Scientist: The target is a putative acetyltransferase from Actinomycetes.

Target sequence: MSDNDAAGDGIEIREVAVDSAEAAALLRTYFDDVAGRYYGRPAAEAELDEAMAADPSDAFSPPHGAFLMARRGDEPVGCVGLAPLSEGVLELGRMFVLPAVRGRGLGTRLLNAAEEIARGRGAPAIRLNTRHDLVEARALYRANGYGEIPAYTDGPYAEVFFEKRLR

Starting minibinder: MSLKNLTLREELEKFLEERGFSEKYAKSRLDYFEKRGLLSENDLDGFQEFVEKNPFMSSSAKRWFTLFIREIREREKR

Predicted structure:
Amino acid sequence: MSDNDAAGDGIEIREVAVDSAEAAALLRTYFDDVAGRYYGRPAAEAELDEAMAADPSDAFSPPHGAFLMARRGDEPVGCVGLAPLSEGVLELGRMFVLPAVRGRGLGTRLLNAAEEIARGRGAPAIRLNTRHDLVEARALYRANGYGEIPAYTDGPYAEVFFEKRLR
Amino acid sequence: MSLKNLTLREELEKFLEERGFSEKYAKSRLDYFEKRGLLSENDLDGFQEFVEKNPFMSSSAKRWFTLFIREIREREKR
């Protein structure tokens, strides 16, 4: 359980209920960012509500999903989730780190924590997709042993798909 | 046809649960589609178009619902 260690920066990562109040608040910030990128402007509250309803975070719930949150003290500062995909493969989603704590390796720490959960469940792989223009996200996944794979779905975005086999 | 006929809502619930989604997630999805009148076997094309064009539905969710729609269509051919 070493990934719960506050490694001198005061940030701890723990699995939490995705429907908890603190998770909901951080996820609303995540969706505000997603919707804002889509619209090219801040989303109206109703637009944000619809975006969240179209992609419910309940997918990141036990027994087959999970949601992890990073906190600095009591302040949520980042998250990541795992959802079922197919044949025991899990899909990583909701990777988000608040701007104020970026550049500190927290994305890698969140990935490592998610991978530990996936391995404990016997998942053969983790898959994910991300927008092609999110250069930092793509770099994060490549640096952590994720390889690009052909798209496993069609969509309206130009997305890049990654996989890491957990053996 | 099978000996036990399920509504499209019940079929989708079974489909999601078989793939490891929680009851809460399944209920959220079912309520979302039902409120929008999308759970009708008489308009699978409408359901498919909604899924394909939704800007916020995840790529994985689109794949799940496309597979579901395909499975229902294949059963109706038998």
């Amino acid at each position: 359980m070493s990934d719960n260690d506050a490694a001198g920066d005061g940030i701890e990562i723990r699995e939490v209920a995705v429907d908890s109040a603190e998770a909901a608040a951080l996820l609303r910030t995540y969706f505000d960012d997603v919707a804002g990128r889509y619209y090219g402007r801040p989303a109206a509250e109703a637009e944000l509500d619809e975006a969240m309803a179209a992609d419910p975070s309940d997918a990141f719930s036990p027994p087959h999903g999970a949601f992890l949150m990073a906190r600095r003290g009591d302040e949520p500062v980042g998250c990541v989730g795992l959802a079922p995909l197919s044949e025991g493969v899990l899909e990583l989603g909701r990777m988000f780190v608040l701007p104020a704590v970026r550049g500190r390796g927290l994305g890698t720490r969140l990935l490592n924590a998610a991978e530990e959960i996936a391995r404990g469940r016997g998942a053969p792989a983790i898959r994910l997709n991300t927008r092609h223009d999110l250069v930092e996200a793509r770099a994060l996944y490549r640096a952590n042993g994720y390889g690009e794979i052909p798209a496993y779905t069609d969509g309206p975005y130009a997305e890049v798909f990654f996989e890491k086999r957990l053996r | 046809m099978s000996l036990k006929n399920l509504t499209l809502r019940e079929e989708l619930e079974k489909f999601l649960e078989e793939r490891g989604f929680s009851e809460k997630y399944a209920k959220s999805r079912l309520d979302y589609f039902e409120k929008r009148g999308l759970l009708s076997e008489n308009d699978l094309d409408g359901f498919q178009e909604f899924v394909e064009k939704n800007p916020f539905m995840s790529s994985s969710a689109k794949r799940w619902f496309t597979l579901f729609i395909r499975e229902i269509r294949e059963r109706e051919k038998r």

Colleague: Every structure and outcome here reflects how a prediction model sees the interface, and none is a laboratory measurement.

Scientist: What does Y32P do to the binder?

Colleague: Predicted affinity falls sharply. Tyr32, in the binder's second helix, hydrogen-bonds to the target's Glu50 and rests against Ala53 and Ala54. With proline, the binder has no reliable placement. Proline lacks the ring and hydroxyl of tyrosine and probably disrupts the helix too.

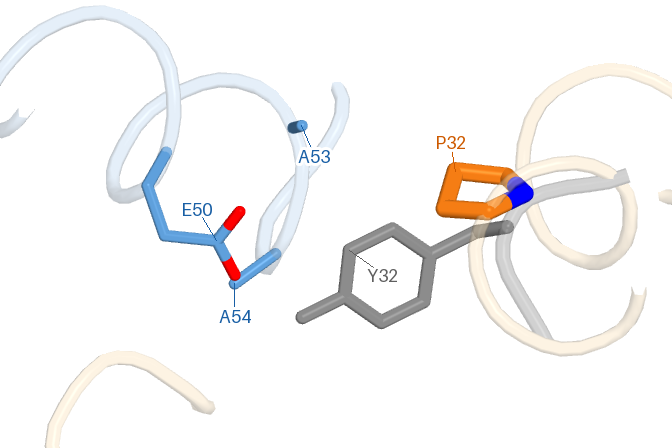
Y32P overlaid on the earlier pose, with the old side chain gray, the new one orange and target Glu50, Ala53 and Ala54 blue. Throughout, dashed lines are the polar contacts of just the one model drawn; the text counts only contacts that most of the models share.

Scientist: And R29Q, in the same helix?

Colleague: Predicted binding is improved, so this becomes the current lead. Gln29 lies against the target's Pro56, as arginine does, but gives up a hydrogen bond to the target's Ala54 backbone. Binder Lys24 also loses its salt bridge to target Asp58. These contacts don't explain the gain.

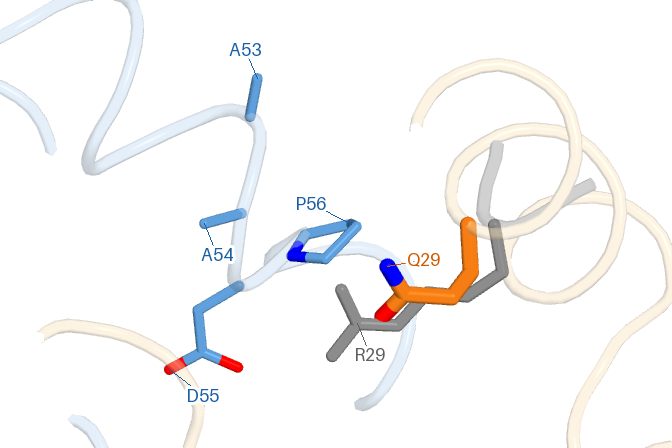
R29Q beside target Ala53, Ala54, Asp55 and Pro56.

Scientist: How about E52R, S59G and R73L together?

Colleague: That candidate is far inferior to the current lead by the score. In the binder's fourth helix, Ser59 hydrogen-bonds to the target's Asn129 and contacts Tyr152, whereas glycine only grazes Thr153 and Asp154. Neither Arg52 nor Leu73 engages the target, and binder Phe56 leaves target Tyr38. No single replacement can be blamed.

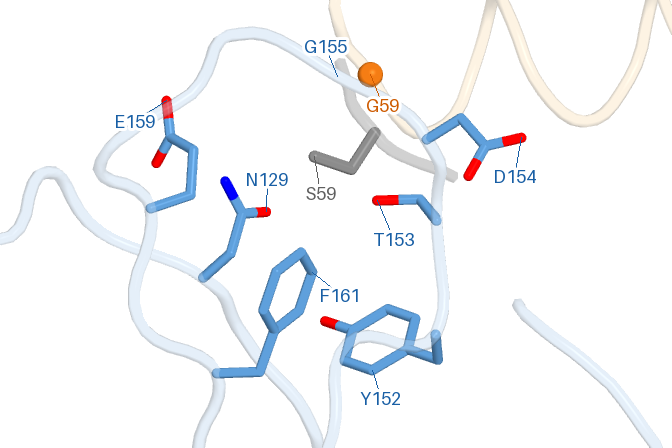
S59G near target Asn129, Tyr152, Thr153 and Asp154.

Scientist: What happens with Y25K, N54L and M57W?

Colleague: The candidate is predicted to bind much more weakly, with no dependable pose. Tyr25, in the binder's second helix, covers the target's Pro56, Asp58 and Ala59, while binder loop residues Asn54 and Met57 only brush the surface. Losing the ring is a plausible cause, though the bulkier loop could also matter.

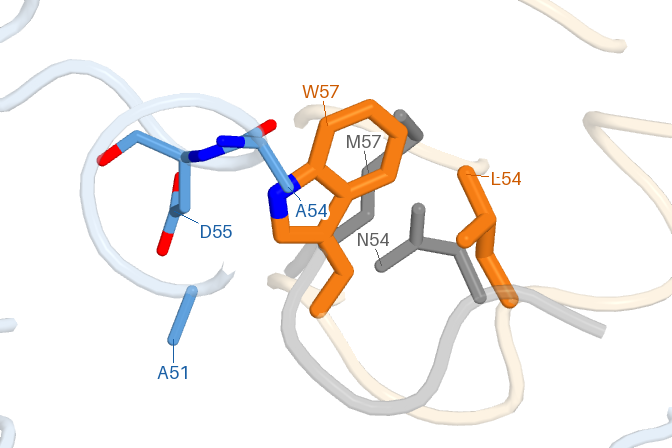
M57W and N54L overlaid on the earlier pose, near target Ala51, Ala54 and Asp55.

Scientist: What about F21M alone?

Colleague: It is predicted to impair binding severely. Methionine in this binder loop touches the target's Ala59 and Pro84, just as phenylalanine does. Some contacts form elsewhere, but binder Pro55 and Phe56 both leave target Tyr38, and Phe56 leaves Ala35. Perhaps the rigid ring seats the binder in a way a flexible chain cannot.

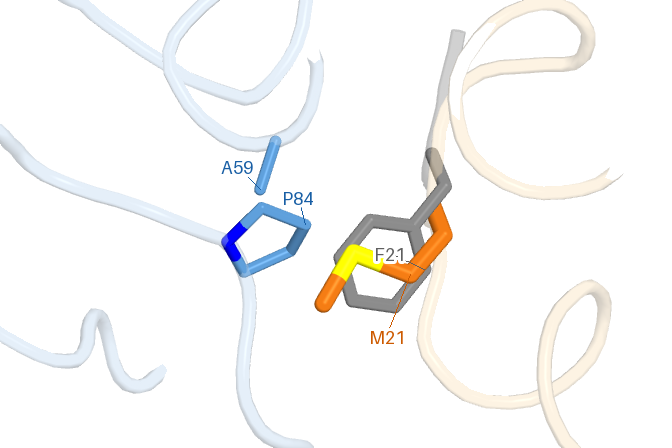
F21M beside target Ala59 and Pro84.

Scientist: Suppose we combine S22E, K24N and Y25A.

Colleague: Predicted binding is greatly reduced, and the binder's position becomes uncertain. Asn24 cannot form the salt bridge that Lys24 makes with the target's Asp19, and alanine removes the Tyr25 ring. Glu22 also adds negative charge where serine skims target Asp58. Any of these could contribute.

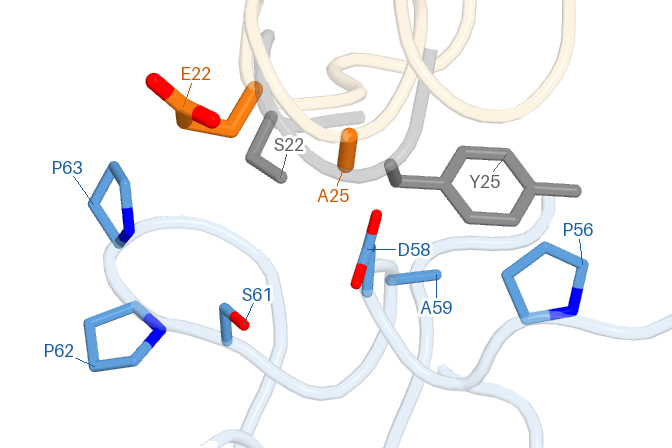
Y25A and S22E near target Pro56, Asp58, Ala59 and Ser61.

Scientist: How does W64E fare?

Colleague: Predicted affinity falls steeply. Trp64, in the binder's fourth helix, lies across the target's strand residues Leu85 and Ser86, but glutamate scarcely reaches Leu85. Binder Phe56 slips off target Ala35 and Tyr38, and a new salt bridge from binder Arg63 to target Glu91 doesn't compensate. This patch seems to favor a broad, largely nonpolar side chain.

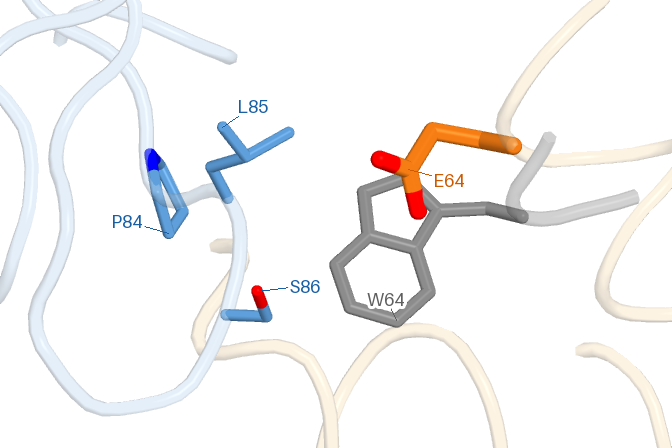
W64E beside target Pro84, Leu85 and Ser86.

Scientist: And G20L with F56D and R63L?

Colleague: By the score it is far inferior, and no convincing pose emerges. In the current lead, binder loop residue Phe56 nestles among the target's Val34, Ala35, Tyr38, Tyr39 and Ala51. Burying aspartate in that hydrophobic pocket should be costly. Still, the binder also loses a flexible glycine and Arg63's contact with target Tyr152, so the cause isn't isolated.

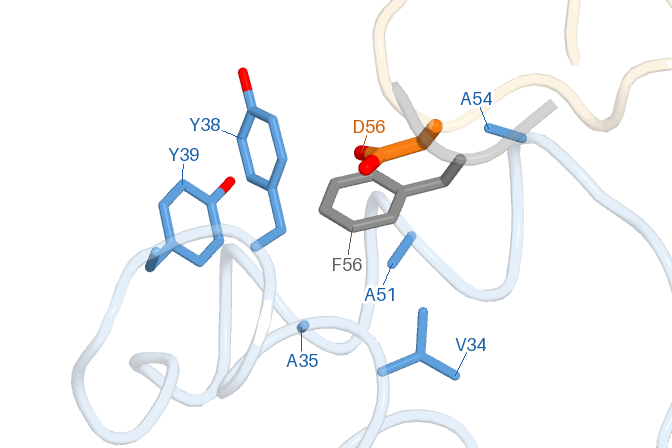
F56D overlaid on the earlier pose, among target Val34, Ala35, Tyr38, Tyr39 and Ala51.

Scientist: What comes of S28N, R36S and R63L?

Colleague: Predicted binding is heavily reduced. Binder Asn28 keeps serine's contacts with the target's Pro56 and Asp58, and Leu63 shifts from target Tyr152 to Thr153. Ser36 loses the salt bridge to target Glu50, although binder Lys35 takes it over. Binder Pro55 and Phe56 again leave target Tyr38, which may outweigh the polar contacts gained.

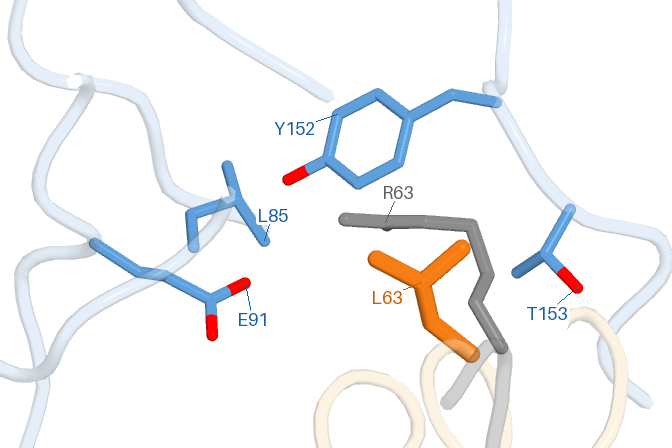
R63L near target Leu85, Glu91, Tyr152 and Thr153.

Scientist: What do the predictions say of K24N, S28Y and F56R?

Colleague: Predicted affinity falls a long way, and the binder finds no trustworthy placement. The replacements remove the charge that pairs with target Asp19, put a large ring where serine fits against target Pro56 and Asp58, and swap the pocket-filling phenylalanine for a charged chain. Each could plausibly hurt.

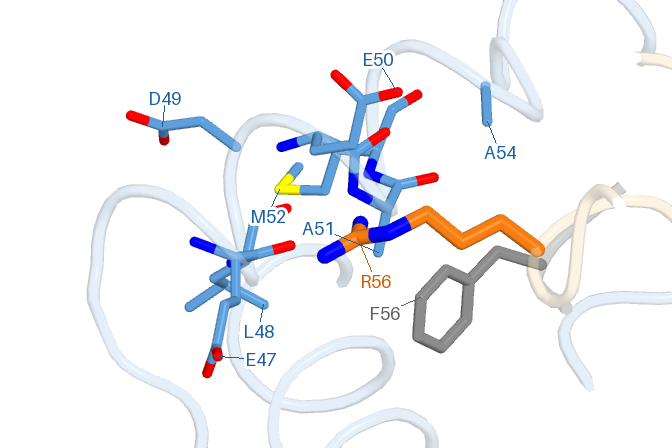
F56R overlaid on the earlier pose, near target Glu50, Ala51, Met52 and Ala54.

Scientist: And R36K, E52R and R63Y?

Colleague: This candidate is predicted to bind more tightly and becomes the current lead, keeping R29Q. Lys36 preserves the salt bridge to the target's Glu50. Arg52, in the binder's third helix, rests against target Asp154, where glutamate only grazes Pro156. Tyr63 moves from target Tyr152 to Leu85 and Ser86, alongside binder Trp64. Binder Gln29, Lys53 and Ser58 gain hydrogen bonds to target Ala54, Tyr157 and Asp55, respectively. Extra aromatic cover and positive charge near an aspartate may both help, but the credit belongs to the combination.

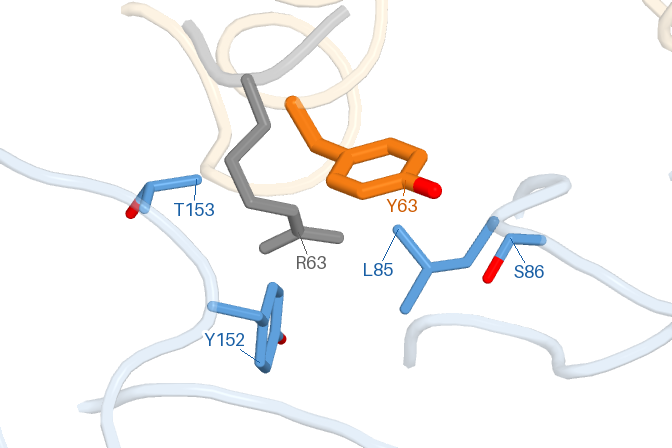
R63Y near target Leu85, Ser86, Tyr152 and Thr153.

Scientist: What follows from K27D, S59G and L67K?

Colleague: Predicted binding is essentially unchanged, and the current lead stays. Binder positions 27 and 67 make no lasting target contact before or after. Gly59 gives up serine's hydrogen bonds to the target's Asn129 and Thr153, so those appear dispensable here. That cautions against blaming S59G alone for the earlier drop.

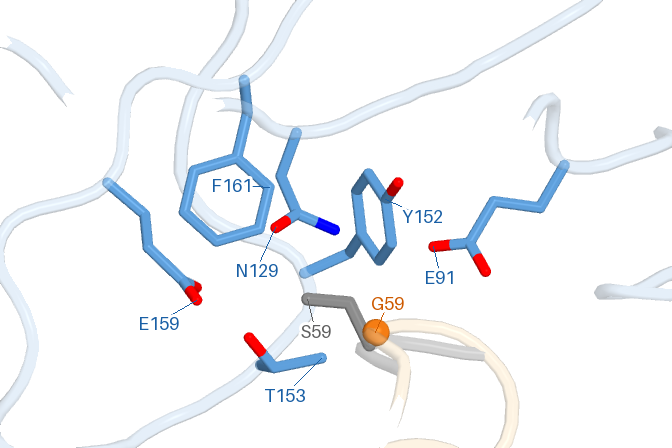
S59G near target Glu91, Asn129, Tyr152 and Thr153.

Scientist: How about A26V, N54H and W64N?

Colleague: They are predicted to impair binding. Binder position 26 stays clear of the target, and His54 settles against target Ala54. In the current lead, Trp64 covers the target's Leu85 and Ser86 and hydrogen-bonds to the backbone of Pro84 and Leu85, while asparagine makes only glancing contact. Given W64E, losing tryptophan is the likeliest cause.

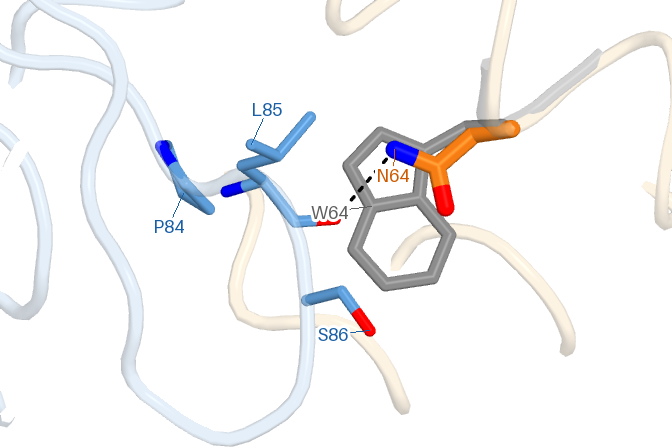
W64N beside target Pro84, Leu85 and Ser86.

Scientist: What do Y25L, Y32L and M57Q give?

Colleague: A candidate predicted to bind far more weakly, without a settled pose. Leucine is hydrophobic and suits a helix, but it lacks a flat face for the target's Pro56 and a hydroxyl for Glu50. Binder Met57 is only marginally involved, so I suspect the loss of one or both tyrosines.

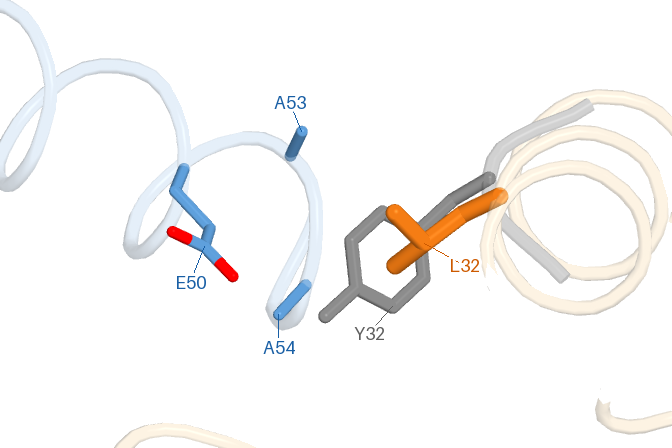
Y32L near target Glu50, Ala53 and Ala54.

Scientist: And K24R, K36A and S60Y?

Colleague: Predicted affinity falls. Binder Arg24 forms salt bridges with the target's Asp19 and Asp58, but Ala36 loses the one to Glu50. Tyr60 gives up serine's side-chain hydrogen bond to target Glu91 and reaches Ala59, Ala83 and Pro84. Binder Phe21 loses its hold on Ala59 and Pro84, so the new ring may be displacing it.

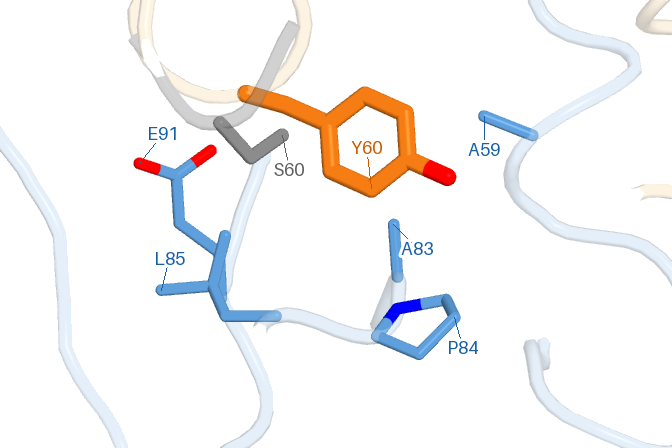
S60Y among target Ala59, Ala83, Pro84, Leu85 and Glu91.

Scientist: Where do N54H, M57I and R78Q leave us?

Colleague: About level by the score, so the current lead remains. Binder His54 skims the surface much as asparagine does, Ile57 sits more firmly against target Ala54 than methionine, and the terminal residue makes no steady contact either way. These peripheral positions seem to tolerate moderate changes.

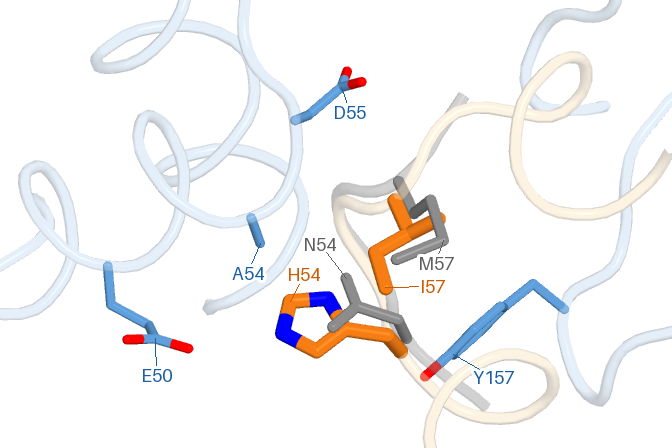
N54H and M57I near target Glu50, Ala54, Asp55 and Tyr157.

Scientist: What about Y25W, S28A and Y32T?

Colleague: Predicted binding is drastically reduced, with no reliable pose. Tryptophan stays aromatic but may be too bulky over the target's Pro56. Alanine cannot make serine's hydrogen bond to target Asp58, and threonine is probably too short to stand in for tyrosine at target Glu50. Their effects can't be separated.

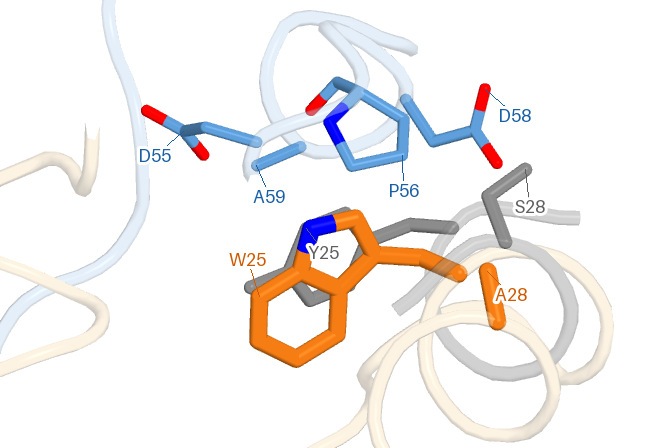
Y25W and S28A near target Asp55, Pro56, Asp58 and Ala59.

Scientist: And L30A?

Colleague: Predicted affinity holds about steady, and the replacement isn't kept. Although this position is in the binder's second helix, neither leucine nor alanine engages the target, which probably explains the indifference.

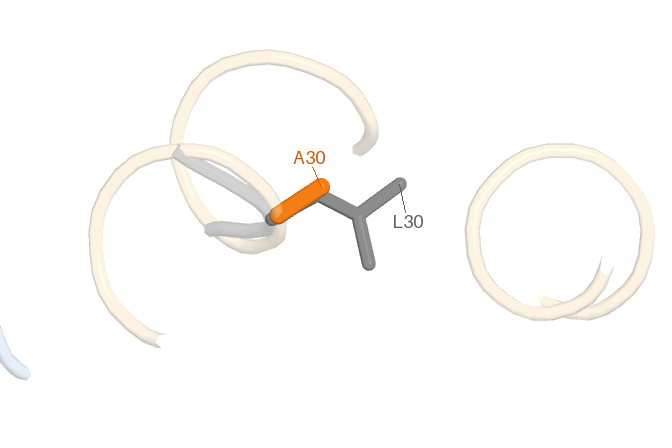
L30A, with no target residue close enough to be drawn.

Scientist: Which design is best overall?

Colleague: The one carrying R29Q, R36K, E52R and R63Y. It is far superior to the start by the score, and its interface is predicted with confidence.

Final sequence: MSLKNLTLREELEKFLEERGFSEKYAKSQLDYFEKKGLLSENDLDGFQEFVRKNPFMSSSAKYWFTLFIREIREREKR

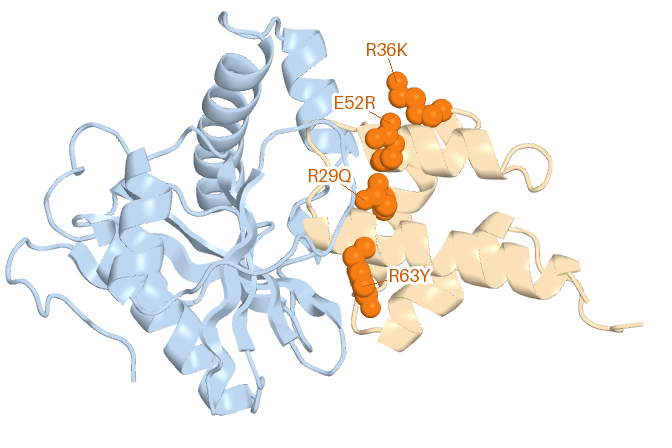
The final complex, with the target pale blue, the binder pale orange and side chains that differ from the start as orange spheres.

Scientist: So what does this target want from a binder?

Colleague: The predictions favor aromatic anchors. On the binder, that means Phe21 against target Ala59 and Pro84, Tyr25 over Pro56, Tyr32 by Glu50 and Ala54, Phe56 in the pocket around Tyr38, and Trp64 on Leu85 and Ser86, with Tyr63 beside it. Phe21 and Trp64 have the clearest support from single replacements.

Around these, the favored design places binder Lys24, Lys36 and Arg52 near target Asp19, Glu50 and Asp154. It has small, polar serines at binder positions 28 and 60, facing target Asp58 and Glu91, and glutamine rather than arginine at 29. Binder positions 27, 30, 54, 57, 59, 67 and 78 look more forgiving.

The predictions argue against proline at binder position 32, charge in place of Phe56 or Trp64, shrinking the anchors and crowding Phe21. Extra polar contacts are not expected to make up for unseating Phe56 from its pocket.